# Minibinder variants against a DUF1748-domain-containing protein

A phenylalanine midway along a largely nonpolar helix marked the centre of the binding site on the target, a DUF1748-domain-containing protein from Saccharomycetales. The binder was a three-helix miniprotein of 72 residues. All structures and effects on binding described here were computed, not measured in a laboratory.

Target sequence: MAIGKVVHVAFDLTLAAGFLAAIKKNTGITPDISVIGQPDVEYYAYKYLDYGDYVYDKSVDFMRKSQFFVKNLF

Starting binder: HVVTMFGSMFVSRLKERAKTDPKNRRLVLAAIDAIETYLGNGARGSERDAREVLRLTAEVAIAIAVDDANNN

In silico complex, binder last:
Amino acid sequence: MAIGKVVHVAFDLTLAAGFLAAIKKNTGITPDISVIGQPDVEYYAYKYLDYGDYVYDKSVDFMRKSQFFVKNLF
Amino acid sequence: HVVTMFGSMFVSRLKERAKTDPKNRRLVLAAIDAIETYLGNGARGSERDAREVLRLTAEVAIAIAVDDANNN
């Protein structure tokens, strides 16, 4: 059984996607998917980067709520 | 801030993978070094460092996905 391994792989890939999105927001640099030249591969690559942007946005929302909560308690 | 959070968490995962995946250890160690270098420059990480991190992160992600597909 490799169910635990699948969860770890999914988590690692999610962190990688979010990290790519964070670098994009911080530096403006992102991979140029159009260089691949294969439409099927490009489609999934864009979806992966879209997922990373989603993960990044959710993480930002969480951190803002956490900072707001801490400030209001003190 | 968020880039440091994702970077630190990803580095932590890569360090674990370097111990358990000798096939990809060299690639993973290179990625760790690139990420720690980028984060060590603070908010002003160089554009060259960022490009290297992006390339190595993509290569590691592909290696993880391929390895999982082949072993499951």

In the starting model, that phenylalanine, target F19, met side chains from all three binder helices. Binder helix 1 also reached target D12 and a patch around Y56, helix 2 met target N26, and helix 3 lay across the target from V9 to the loop containing I29. Each candidate was made from the best design so far, called the parent, and compared with it. All changes were in the binder.

1. R51V replaced a helix 3 arginine that only grazed target I29. Predicted binding was about the same, and the parent was kept. The valine settled against I29, but this small nonpolar contact apparently added little.

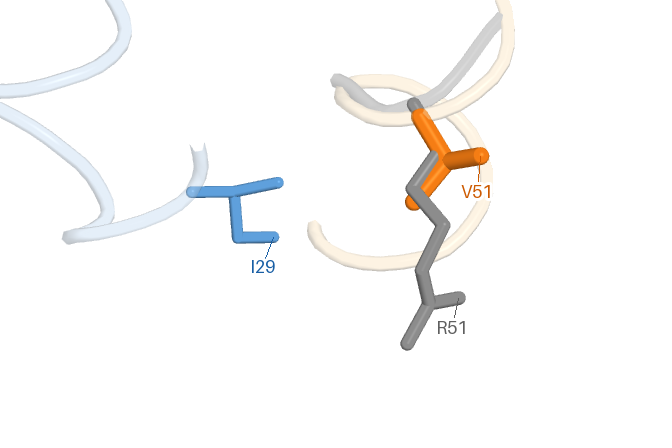
R51V beside target I29, with the old side chain in gray, the new one in orange and target residues in blue. In every panel, a dashed line is a polar contact in that particular model; some don't hold up in repeat predictions, and the text doesn't count them.

2. V2M+L54M changed a helix 1 valine that touched target Y56 and M63, and a helix 3 leucine among target L20, I23, I29, T30 and P31. The pair was predicted to bind better and became the parent. Binder M2 lay against target Y56, S59 and V60, while M54 traded target T30 for K24. Flexible methionines may have fitted these surfaces more closely, though neither change was tried alone.

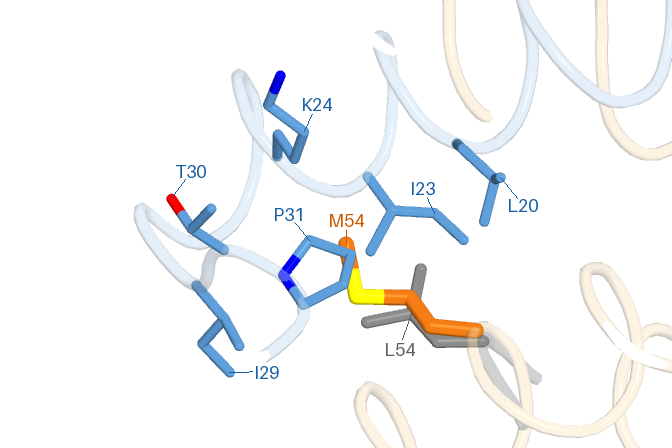
L54M with target L20, I23, K24, I29, T30 and P31.

3. V3W enlarged a helix 1 valine nestled among target F19, A22, I23 and N26. The result was a predicted loss. Tryptophan kept only A22 and N26, and the backbone hydrogen bond from binder A43 to target N26 disappeared. The indole was probably too large for the recess.

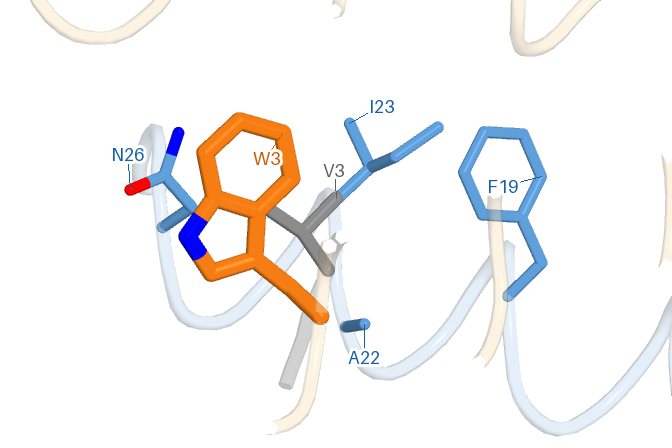
V3W with target F19, A22, I23 and N26.

4. F10H altered a helix 1 phenylalanine resting on target L15 and A16. This was expected to reduce affinity. Histidine retained only A16, and binder Y38 lost its hydrogen bond to target N26. A smaller, more polar ring likely covered this nonpolar patch less well.

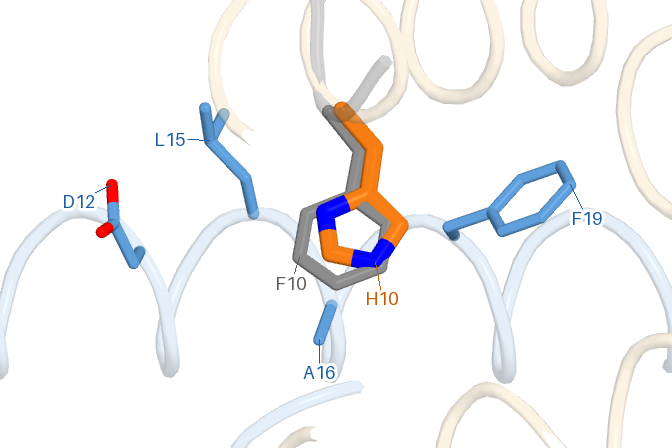
F10H with target D12, L15, A16 and F19.

5. A43L+D67A changed a loop alanine whose backbone hydrogen-bonded to target N26, and a helix 3 aspartate paired with target K5. Predicted binding held level, and neither change was kept. Leucine barely reached N26, and the new alanine had no lasting target contact, suggesting that both polar links were dispensable.

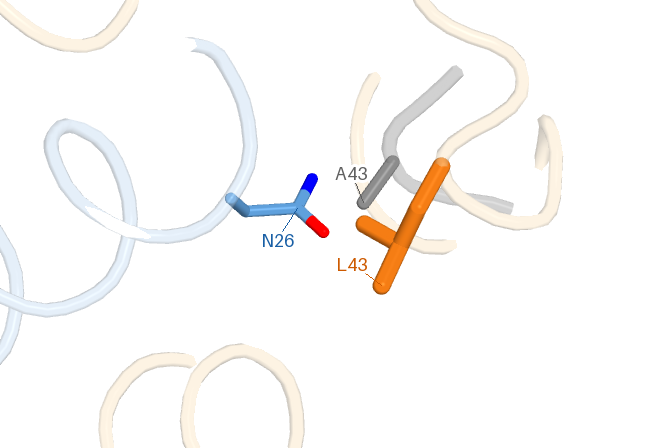
A43L beside target N26.

6. V3Y+N72Y placed tyrosines at the valine touching target F19, A22, I23 and N26, and at the binder's last residue, which had no regular partner. The candidate was predicted to bind worse. Binder Y3 lost target F19 and I23, while Y72 merely brushed target V6. The resemblance to V3W pointed to crowding at position 3, although that change was not isolated.

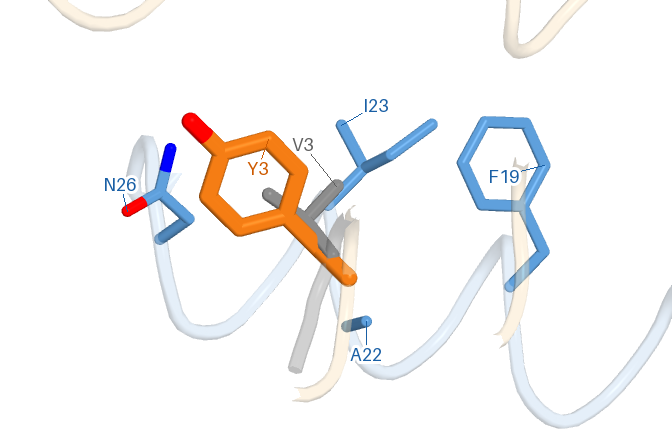
V3Y with target F19, A22, I23 and N26.

7. G7D+R17N changed two helix 1 residues, a glycine just within reach of target F19 and an arginine salt-bridged to target D12. A predicted loss followed. Binder D7 pressed against F19, and N17 made a hydrogen bond to D12 in place of the salt bridge. Either a carboxylate against a nonpolar ring or the missing charge pair could have been responsible.

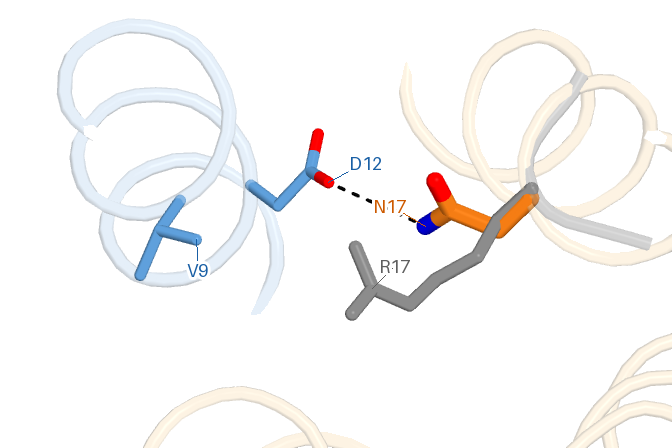
R17N with target V9 and D12.

8. M2P+F6Y replaced the methionine on target Y56, S59 and V60, and a helix 1 phenylalanine among target G18, F19, V55, Y56 and S59. Expected affinity was essentially unchanged, so the parent stayed. Proline touched target Y56 and M63, while tyrosine hydrogen-bonded to S59, gained L15 and lost V55. Both changes may have been tolerated, or their effects may have cancelled.

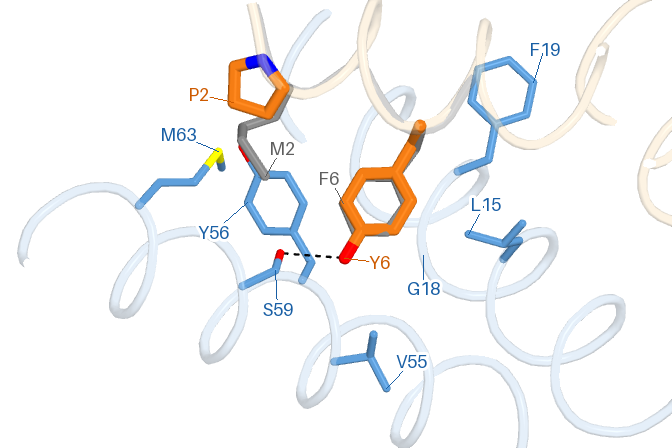
M2P+F6Y with target L15, G18, F19, V55, Y56, S59 and M63.

9. A61Q lengthened a helix 3 alanine in light contact with target L13, A16 and Y48. The change was expected to reduce affinity. Glutamine made fuller contact with L13 and A16, but binder F10 lost target L15 and binder R17 lost its salt bridge. A larger polar group in this tight, nonpolar space probably disturbed the surrounding fit.

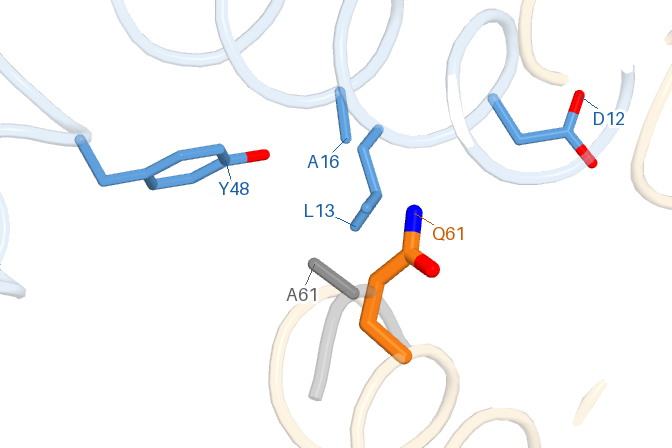
A61Q with target D12, L13, A16 and Y48.

10. M2W+A65I enlarged the methionine on target Y56, S59 and V60, and a helix 3 alanine that skimmed target L13. Together they gave a predicted loss. Tryptophan exchanged target S59 for M63, and isoleucine leaned on L13. These contacts did not explain the outcome or show which change caused it.

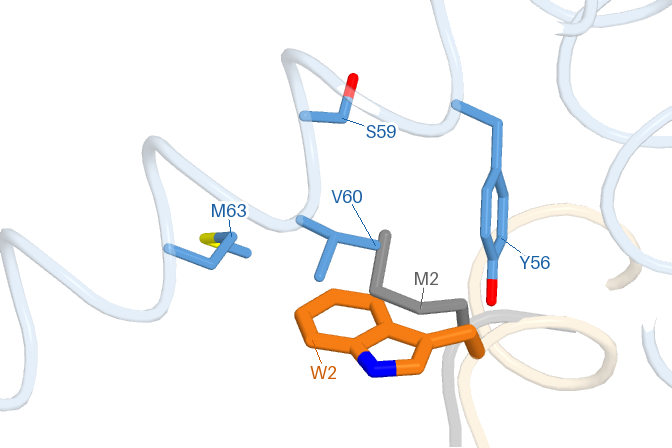
M2W with target Y56, S59, V60 and M63.

11. D68F replaced an aspartate near the end of helix 3 that lay against target V9. It brought a predicted gain and was carried forward. Phenylalanine covered target V6 as well as V9, and a nonpolar ring presumably suited two valines better than a carboxylate had. The salt bridge from binder R17 to target D12 was lost, so it appeared inessential.

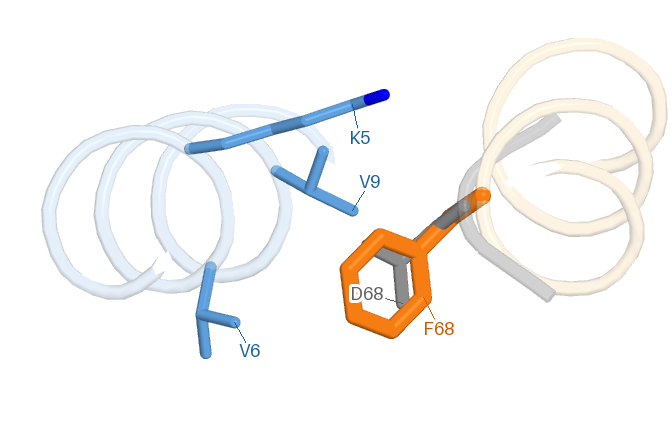
D68F with target K5, V6 and V9.

12. R51Y+V53F changed two helix 3 residues, the arginine now resting on target I29 and a valine on target F19. This candidate was predicted to bind far worse. Tyrosine held no stable target contact, while phenylalanine touched target F19 and I23. Crowding beside F19 was plausible, but the two effects could not be separated.

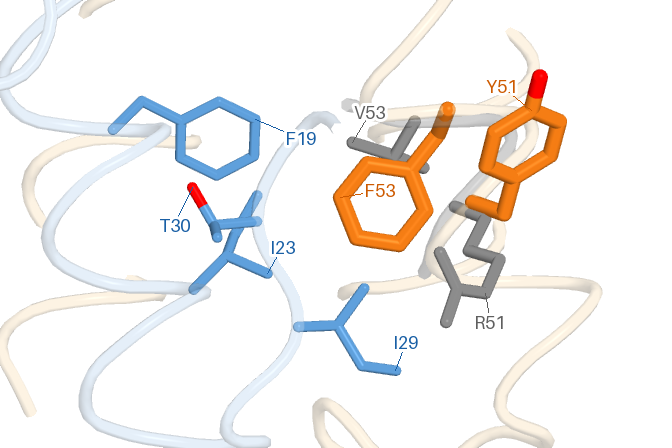
R51Y+V53F with target F19, I23, I29 and T30.

13. G7W put a tryptophan at the helix 1 glycine that barely met target F19. The predicted loss was large. The indole lay on F19, while binder F6 lost its own contact with that ring and binder V3 lost target A22. As G7D had hinted, glycine probably left room that target F19 needed.

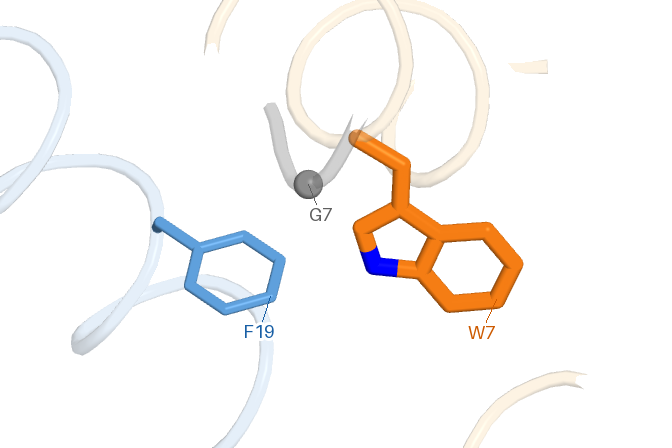
G7W beside target F19.

14. F68Y added a hydroxyl to the ring covering target V6 and V9. It made no clear difference to predicted binding, and phenylalanine was retained. Tyrosine kept both valines and also reached target K5, suggesting that the ring itself was what mattered.

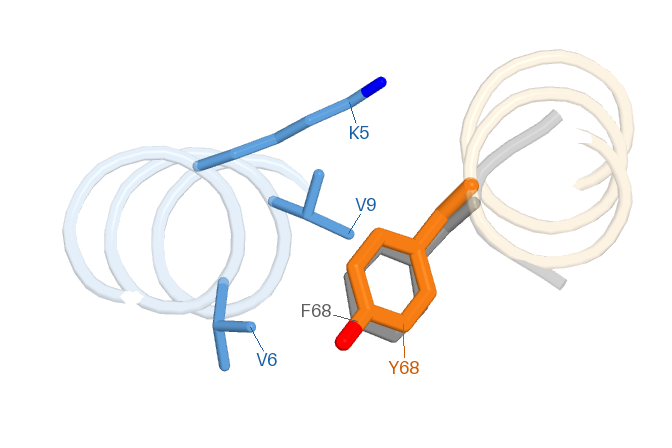
F68Y with target K5, V6 and V9.

15. A50I enlarged a helix 3 alanine that only just reached target I23, T27 and I29. It was expected to enhance affinity and became part of the parent. Isoleucine sat against T27 and I29, likely filling spare room at the start of the target loop. Elsewhere, binder F6 gained target L15, binder Y38 gained target I23, and binder R51 hydrogen-bonded to the backbone of target T30.

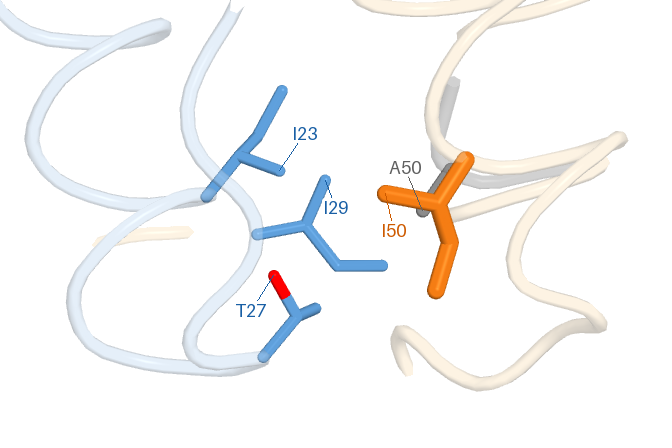
A50I with target I23, T27 and I29.

16. A43G removed the methyl from the loop residue hydrogen-bonded to target N26. Predicted affinity stayed about the same, and the change was not kept. Glycine preserved the bond, which ran through the backbone and so presumably needed no side chain.

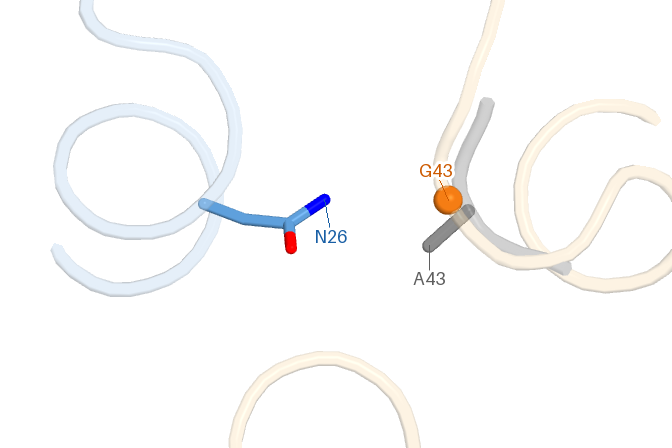
A43G beside target N26.

17. V53A shortened the helix 3 valine that touched target F19. The variant was predicted to bind worse. Alanine made no consistent contact with the target, probably leaving a gap beside the central ring.

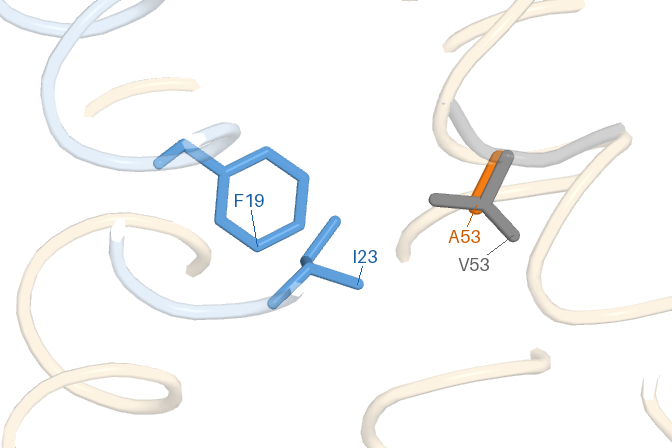
V53A with target F19 and I23.

18. N71D placed a negative charge at a helix 3 asparagine that grazed target K5. Predicted binding hardly moved, and the parent stood. Aspartate formed a salt bridge with K5, but a charge pair near the chain ends was likely too exposed to water to contribute much.

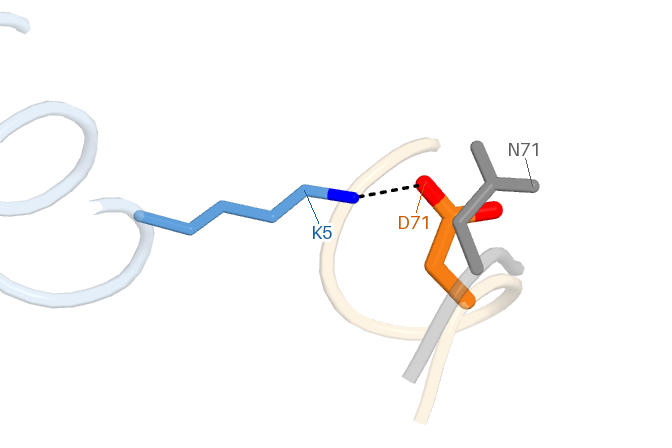
N71D beside target K5.

The best design was candidate 15, which carried V2M+L54M+D68F+A50I. It was predicted to bind far better than the start, and its interface was modelled with confidence.

Final binder: HMVTMFGSMFVSRLKERAKTDPKNRRLVLAAIDAIETYLGNGARGSERDIREVMRLTAEVAIAIAVDFANNN

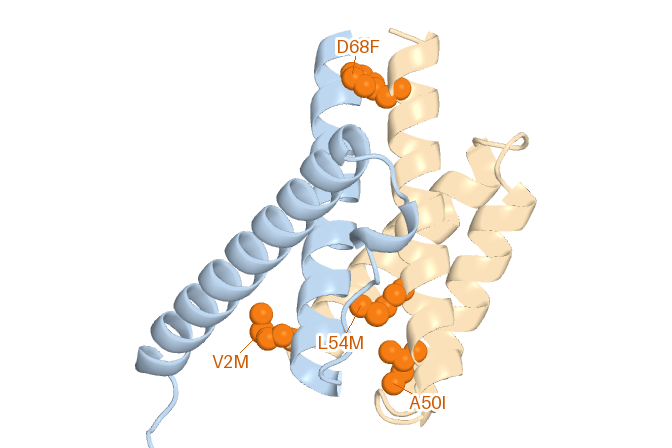
The final complex, with the target in pale blue, the binder in pale orange and side chains that differ from the start as orange spheres.

The predictions favored a closely fitted nonpolar surface around target F19, formed by binder V3, F6, I35, Y38, V53 and T57. Size mattered most here. Valine was preferred at positions 3 and 53, glycine at 7 and alanine further along at 61. Candidates with aromatic rings at 3, 7 or 53, alanine at 53 or glutamine at 61 all gave predicted losses. At binder position 10, phenylalanine suited target L15 and A16 better than histidine.

Toward the edges, the predictions favored added nonpolar coverage: isoleucine at 50 against target T27 and I29, phenylalanine or tyrosine at 68 over target V6 and V9, and methionines at 2 and 54, supported only as a pair. The final model retained a salt bridge from binder R13 to target D12 and hydrogen bonds from binder Y38 and A43 to target N26, whereas charge pairing with target K5 showed no clear benefit. Overall, the favored binder filled open nonpolar space at the rim without crowding or hollowing out the centre.